Nanobody variants against a Bacillales UDP-N-acetylglucosamine diphosphorylase

The target was UDP-N-acetylglucosamine diphosphorylase from Bacillales, possibly one domain of it: MISLAKHIDYREFRHKKFVSKYDTKPWEILNNLSDYILQITAGNINSDPYIAEKNAYINNENIFIGKGTIIESGAYIKGPAYIGENVRIRSGAYIRENVIIGDNCKVGHASEIKNSILFDGLNASHFNYVGDSIVGKDVNLGAGVVCSNYKNLPYGSNISLYTFEGRIETGRNLFGAIIGDGCKIGCNSVLNPGSFLEESVITYSNINIRGYIEKNTIIKK

The starting binder was this nanobody: EVQLVESGGGLVQPGGSLRLSCAASGFTDDFGVDYWVRQAPGKGLEWVSEIQYFISSTKYPDSVKGRFTISRDNAKNTLYLQMNSLRPEDTAVYYCAKRVVLRGNRRRDYRGQGTLVTVSS

Computed backbone of the complex, before any changes:
Amino acid sequence: MISLAKHIDYREFRHKKFVSKYDTKPWEILNNLSDYILQITAGNINSDPYIAEKNAYINNENIFIGKGTIIESGAYIKGPAYIGENVRIRSGAYIRENVIIGDNCKVGHASEIKNSILFDGLNASHFNYVGDSIVGKDVNLGAGVVCSNYKNLPYGSNISLYTFEGRIETGRNLFGAIIGDGCKIGCNSVLNPGSFLEESVITYSNINIRGYIEKNTIIKK
Amino acid sequence: EVQLVESGGGLVQPGGSLRLSCAASGFTDDFGVDYWVRQAPGKGLEWVSEIQYFISSTKYPDSVKGRFTISRDNAKNTLYLQMNSLRPEDTAVYYCAKRVVLRGNRRRDYRGQGTLVTVSS
Repeated sequence: MISLAKHIDYREFRHKKFVSKYDTKPWEILNNLSDYILQITAGNINSDPYIAEKNAYINNENIFIGKGTIIESGAYIKGPAYIGENVRIRSGAYIRENVIIGDNCKVGHASEIKNSILFDGLNASHFNYVGDSIVGKDVNLGAGVVCSNYKNLPYGSNISLYTFEGRIETGRNLFGAIIGDGCKIGCNSVLNPGSFLEESVITYSNINIRGYIEKNTIIKK
Repeated sequence: EVQLVESGGGLVQPGGSLRLSCAASGFTDDFGVDYWVRQAPGKGLEWVSEIQYFISSTKYPDSVKGRFTISRDNAKNTLYLQMNSLRPEDTAVYYCAKRVVLRGNRRRDYRGQGTLVTVSS
């Protein structure tokens, strides 16, 4: 039986109560992000101070932005979204629907995040796509890293999560990756749908990552 | 059927303290925003505190910051407002409330019947 807590230490995470509901079925987080975010962004008080530069676009009222966060000109936040404290959202970043971003994260130029939960300290600094994914603390996504969330063979098919105990059907036809704490993914690498990386995985550049990768693995080719 | 029932109001001298309680029932989940509003005689509703359970966040307007504390006992499904250093201008009917997001992104506020707080010599 898998447990998300074994690979992503969420004890100090703002959203831990939500995440813990799905600890043994972590793909269910993705099915529940929308409702959760809408509830926690329903407050009566405006956000604590953050900086949105002149041409940053923040689409609607279902977006919370934590204190100390800086949103550069040219960033586009569609929402619903909950963005933590001291986050850097750089020019050209595209935050789509149903996104949770933890504290101290960086979402950089031309990076796109959709229907995903990013734990504290995550760096997606350049040309990244993160869709339908769960990304652990202090993960570094090298420039151009893509979390692919859709299968072409069979076209549009249900995506399984690969674990050390075998594959688990998620019931989803859009599902990217689960990436454990501290992983460092080399530039221009692709994580194929349903990939599960335990903590502290490191890859070289331009790696085609598929399936289950156990902790502390270094993937060179 | 949802229900919010306030208690703990009363007469108190300036500088005194009161603790208001709000018993909640009939809500199907613990999502949403719990808050207190008050209405002084002849005035409109004024928001005075807010708490979000899942993110452990509390917020206050400047008028009560440092004097009022909102809290929640999840086991008892009860919301509290601890009011310290009370002033005559805090005299009002205090209502507990809950905002939830319903299907279709519709927001609904539920509010109790209120409890009177009078701060007077």

The modelled site centred on target residues Y36 to I45, where a helix runs into a loop, with R14, H15, K17, F18, N62 and Y82 alongside. All three of the nanobody's binding loops, CDR1 to CDR3, reached it. Numbering is sequential along each chain and follows no antibody scheme. All structures and binding outcomes here were computed, and none was measured. Each trial edited the best design so far, called the parent.

Trial 1. Y35Q, in CDR1, was disfavored by the calculation. Y35 had made no consistent contact with the target, and the variant could not be placed reliably, so the contacts did not explain the result. The ring may have supported the nanobody's own structure.

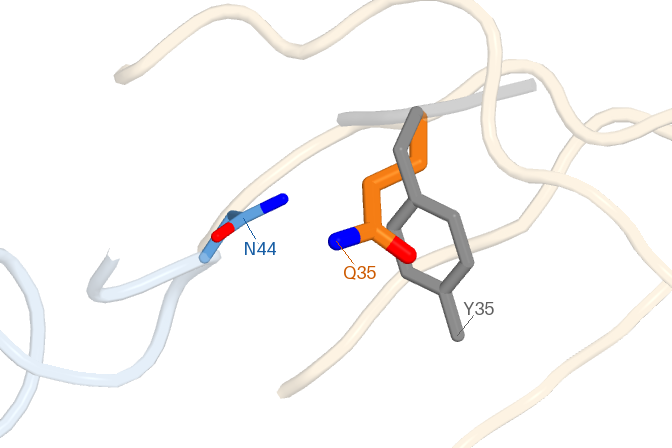
Y35Q is shown near target N44, with the old side chain gray, the new one orange and the target blue. Dashes in these pictures mark polar contacts in a single prediction; a bond that most other predictions lack is treated as absent in the text.

Trial 2. R99Y, in CDR3, was expected to reduce affinity. The arginine had rested on target A42 and hydrogen-bonded to its backbone and to target N44. The variant's pose was uncertain, but a rigid ring probably could not reproduce the bonds of a long, flexible donor.

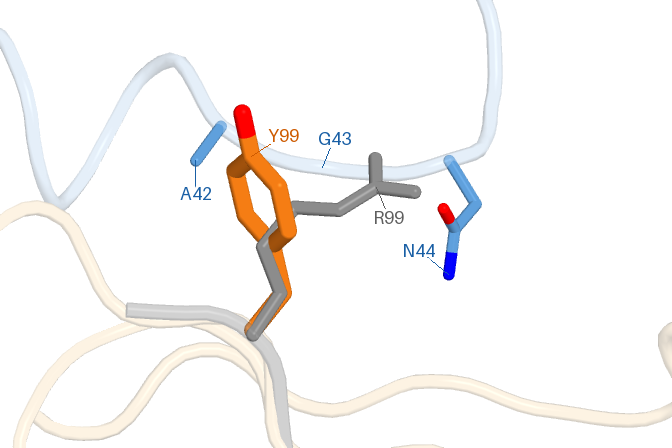
R99Y is overlaid on the parent's pose, with target A42, G43 and N44.

Trial 3. F54P, in CDR2, came out behind in the prediction. The phenylalanine had lain against target K17, F18 and Y36, and no dependable pose emerged with proline. Losing that aromatic surface, constraining the loop's backbone, or both could have been responsible.

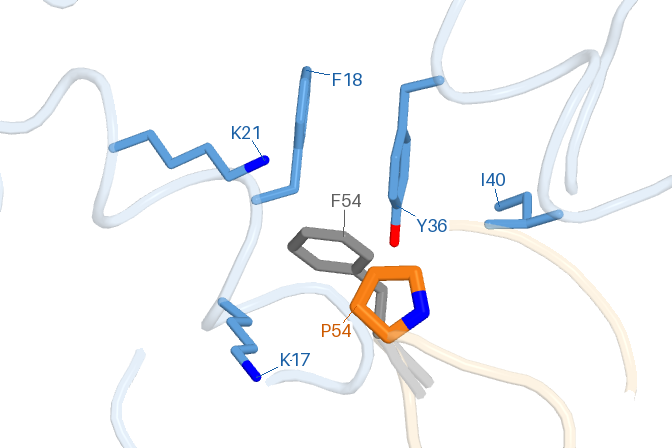
F54P is shown with target K17, F18, K21, Y36 and I40.

Trial 4. Q52I, in CDR2, was expected to enhance affinity greatly, and the variant became the parent. Glutamine had touched target I40 and hydrogen-bonded to its backbone, whereas isoleucine kept only the packing. Nonpolar contact was perhaps worth more here, since burying an amide costs its bonds to water. Among other shifts, binder F31 reached target K21, and binder D29 approached the like-charged target D35.

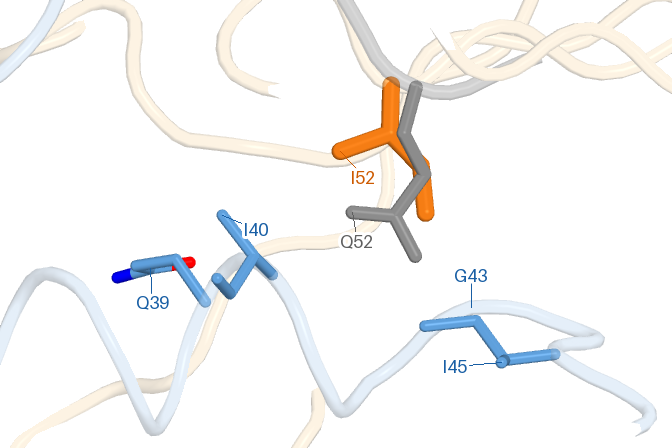
Q52I is shown with target Q39, I40, G43 and I45.

Trial 5. I55Q, in CDR2, was computed to be strongly unfavorable. Isoleucine had sat against target R14 and Y82, while the glutamine variant had no trustworthy placement. An arginine's hydrocarbon stem and a tyrosine ring both offer nonpolar surface, which likely suited an amide poorly.

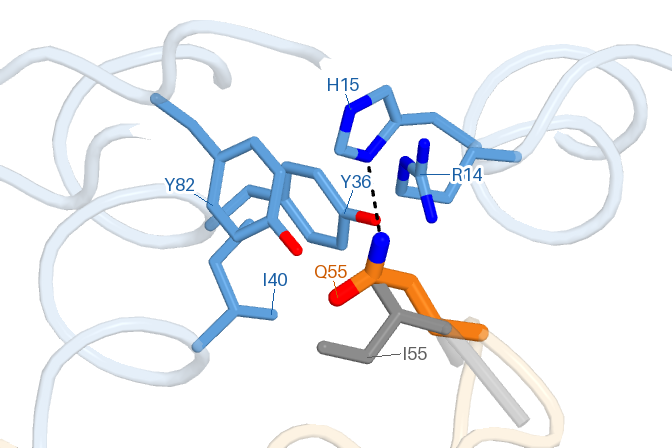
I55Q appears beside target R14, I40 and Y82.

Trial 6. I55L came out about level with the parent in the prediction and was not kept. Leucine retained the contacts with target R14 and Y82 and added I40. In this parent, one aliphatic side chain apparently could stand in for another.

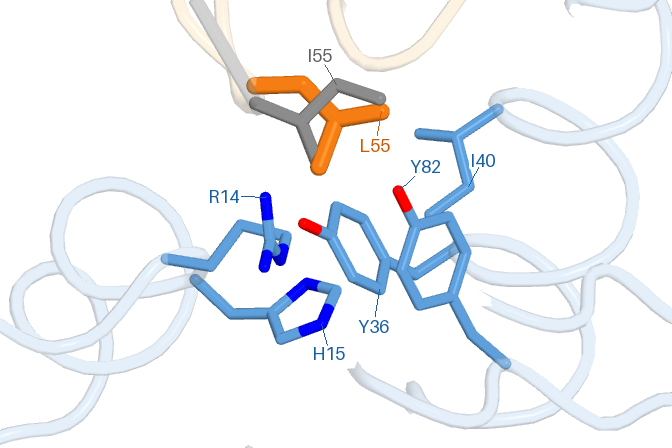
I55L appears beside target R14, I40 and Y82.

Trial 7. F31Y, in CDR1, left predicted affinity essentially unchanged, so the parent stayed. Both rings lay against target F18, K21, D35, Y36 and Q39. Tyrosine added hydrogen bonds to target K21 and Y22, while binder K59 lost one to the backbone of target N44. The new bonds may have merely offset that loss or replaced bonds to water.

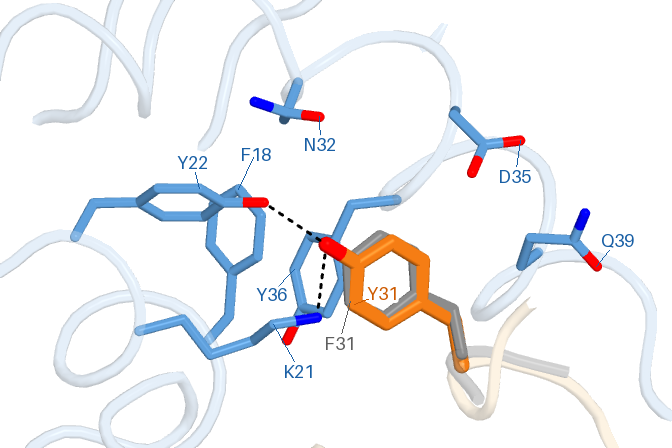
F31Y is shown with target F18, K21, Y22, D35, Y36 and Q39.

Trial 8. F31I was favored by the calculation and carried forward. The smaller side chain touched only target Y36 and Q39. Elsewhere, binder D29 no longer sat near target D35, binder I55 reached target I40, and binder K59 moved its hydrogen bond from the backbone of target N44 to that of I45. The benefit may have come from this resettling, including less charge repulsion.

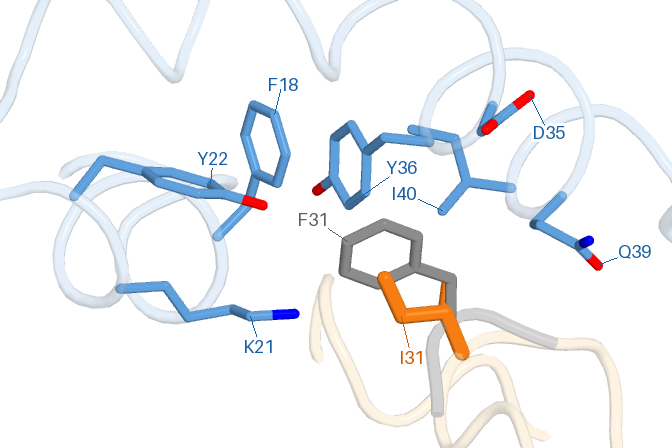
F31I is shown with target F18, K21, D35, Y36 and Q39.

Trial 9. I55L, now on the parent carrying F31I+Q52I, came out far behind in the prediction. Leucine met target R14, I40 and Y82 just as isoleucine had, but hydrogen bonds disappeared between binder K59 and the target I45 backbone, and between binder R99 and target N44. Given its neutral result earlier, leucine's fit seemed to depend on how the rest of the binder was seated.

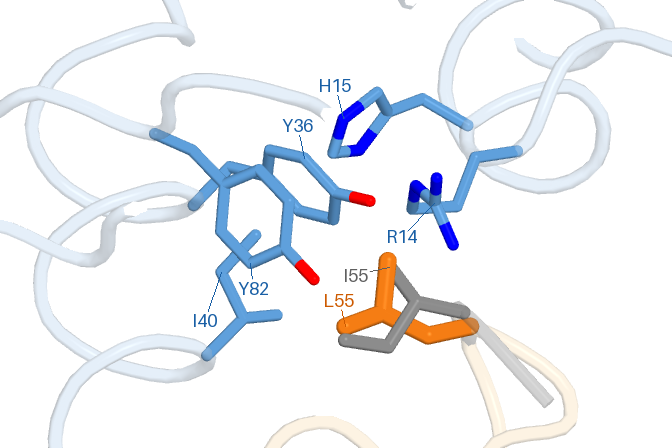
I55L is drawn among target R14, H15, Y36, I40 and Y82.

Trial 10. D29F, in CDR1, was computed to be favorable and joined the parent. Aspartate had only grazed target Q39, and phenylalanine found no lasting partner, so direct contacts did not explain the gain. Farther away, binder N105 replaced binder R107 as the hydrogen-bond partner of target N62, and binder K59 lost its bond to target I45.

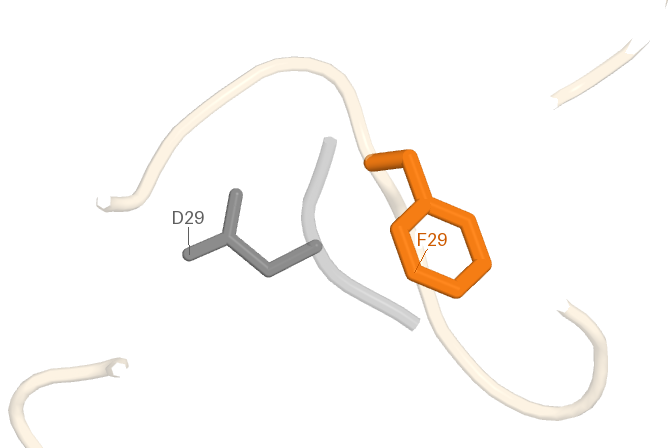
D29F is shown with the old binder overlaid on the new pose and no target residue near enough to draw.

Trial 11. R107D, in CDR3, was expected to reduce affinity sharply. Arginine had packed against target A42, which aspartate scarcely reached, and the bond from binder N105 to target N62 vanished. The shorter reach may have mattered, as may placing a negative charge in the neighborhood of target E61.

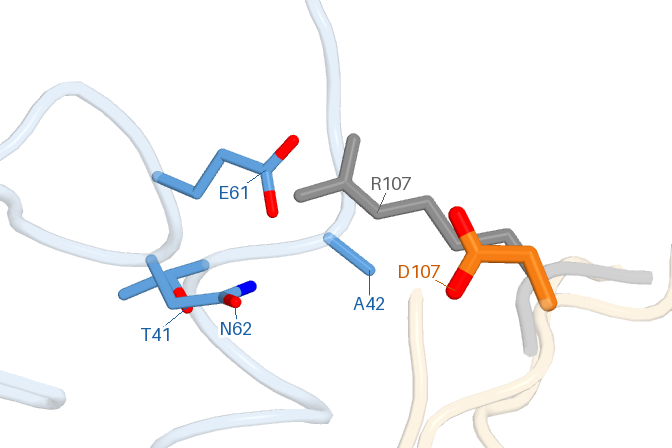
R107D is shown with target T41, A42, E61 and N62.

Trial 12. I52L, in CDR2, was disfavored by the calculation. Either isomer contacted target I40, but with leucine the backbone of binder V101 lost its hydrogen bond to target Q39. Nonpolar character alone therefore seemed insufficient, and the position of the branch may have affected how CDR3 sat.

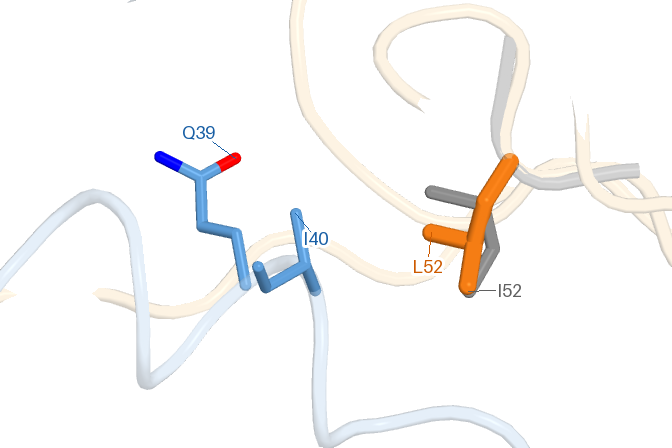
I52L appears beside target Q39 and I40.

Trial 13. With I55F, in CDR2, the design came out far behind in the prediction. Isoleucine had fitted against target R14, I40 and Y82, but the aromatic variant could not be positioned with confidence. The ring was plausibly too bulky for a spot where even leucine had been tolerated inconsistently.

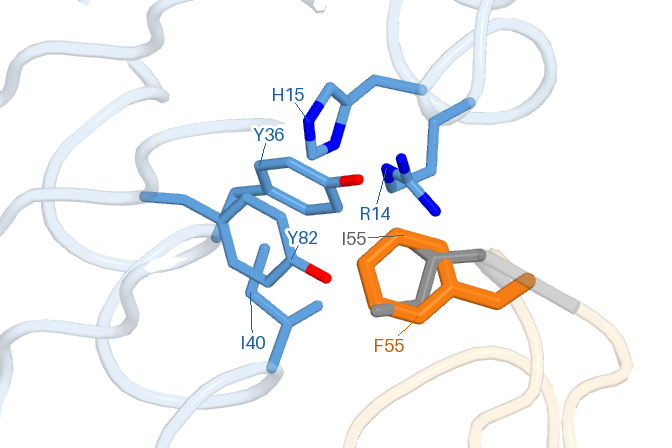
I55F is drawn among target R14, I40 and Y82.

Trial 14. V101N, in CDR3, was computed to be highly unfavorable. Valine had nestled against target L38 and Q39, with its own backbone hydrogen-bonded to Q39. Asparagine kept that bond and the L38 contact, and even added a bond to the L38 backbone, but gave up the packing against Q39. The extra bond apparently did not repay the lost nonpolar fit.

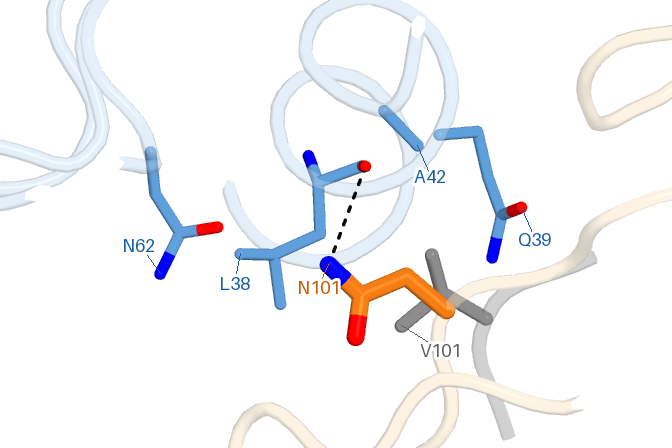
V101N is shown with target L38, Q39, A42 and N62.

Trial 15. I55V, in CDR2, was computed to be roughly neutral and was not adopted. Valine preserved the contacts with target R14, I40 and Y82, although binder F54 lost touch with target K21. Valine branches next to the backbone as isoleucine does, which may have maintained the fit.

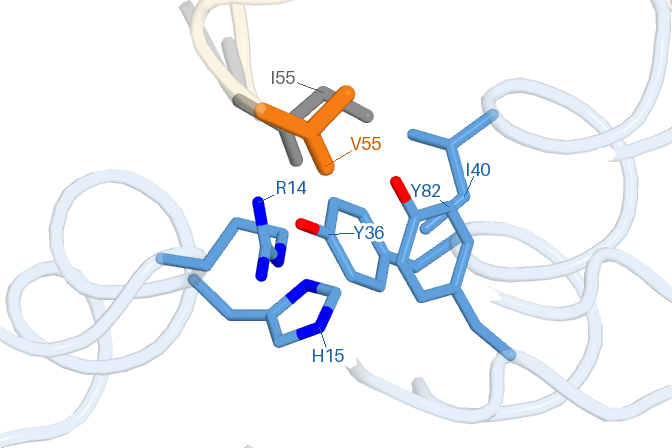
I55V appears beside target R14, I40 and Y82.

Trial 16. R99A, in CDR3, was strongly disfavored by the calculation. Alanine only brushed target A42 and lost arginine's hydrogen bonds to the A42 backbone and N44. Binder R107 traded its packing against A42 for a bond to that backbone, evidently without compensating. Together with R99Y, this suggested that the position needed both reach and hydrogen-bond donors.

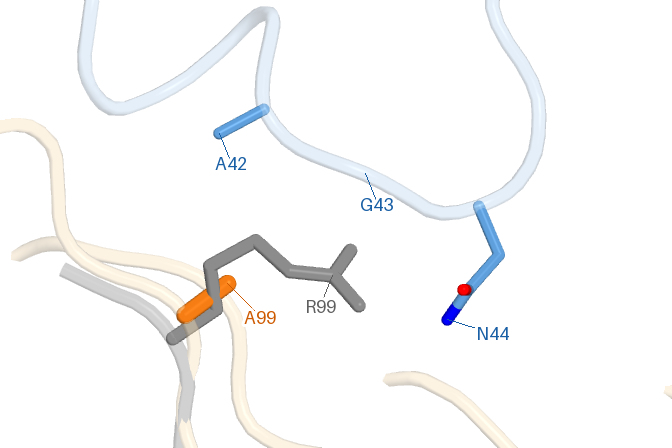
R99A is shown with target A42, G43 and N44.

The best design came from trial 10, carried D29F+F31I+Q52I, and came out far ahead of the start in the prediction, with a confidently modelled interface. Its sequence was: EVQLVESGGGLVQPGGSLRLSCAASGFTFDIGVDYWVRQAPGKGLEWVSEIIYFISSTKYPDSVKGRFTISRDNAKNTLYLQMNSLRPEDTAVYYCAKRVVLRGNRRRDYRGQGTLVTVSS

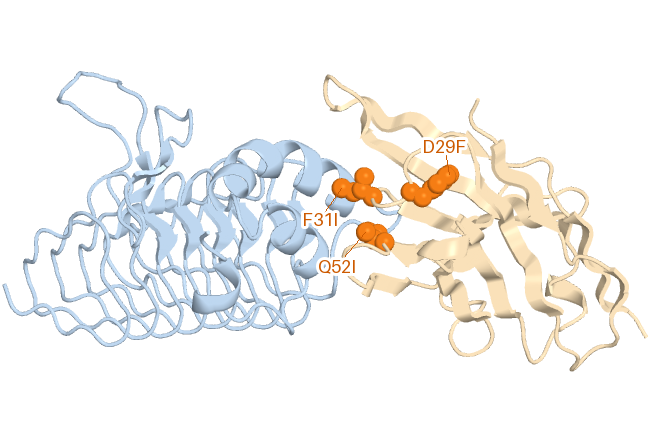
The final complex is shown with the target pale blue, the binder pale orange and the side chains that differ from the start as orange spheres.

What did this target want from a binder? The predictions favored nonpolar side chains against its helices: isoleucine at binder position 52 on target I40, isoleucine or valine at 55 against R14, I40 and Y82, phenylalanine at 54 by K17, F18 and Y36, and valine at 101 on L38 and Q39. In CDR1 they preferred isoleucine to an aromatic ring at 31 and, without steady target contacts, phenylalanine at 29 and tyrosine at 35.

Along the target's loop, the predictions favored arginine at binder position 99, bonding to A42 and N44, and at 107, lying against A42. Binder E50 also bonded to target N44, and binder K59 formed a salt bridge with target D48, though neither was varied. The calculations argued against amides at binder positions 35, 52, 55 and 101, proline at 54, phenylalanine at 55, tyrosine or alanine at 99, and aspartate at 107. Even leucine in place of isoleucine was disfavored at 52 and, depending on the parent, at 55.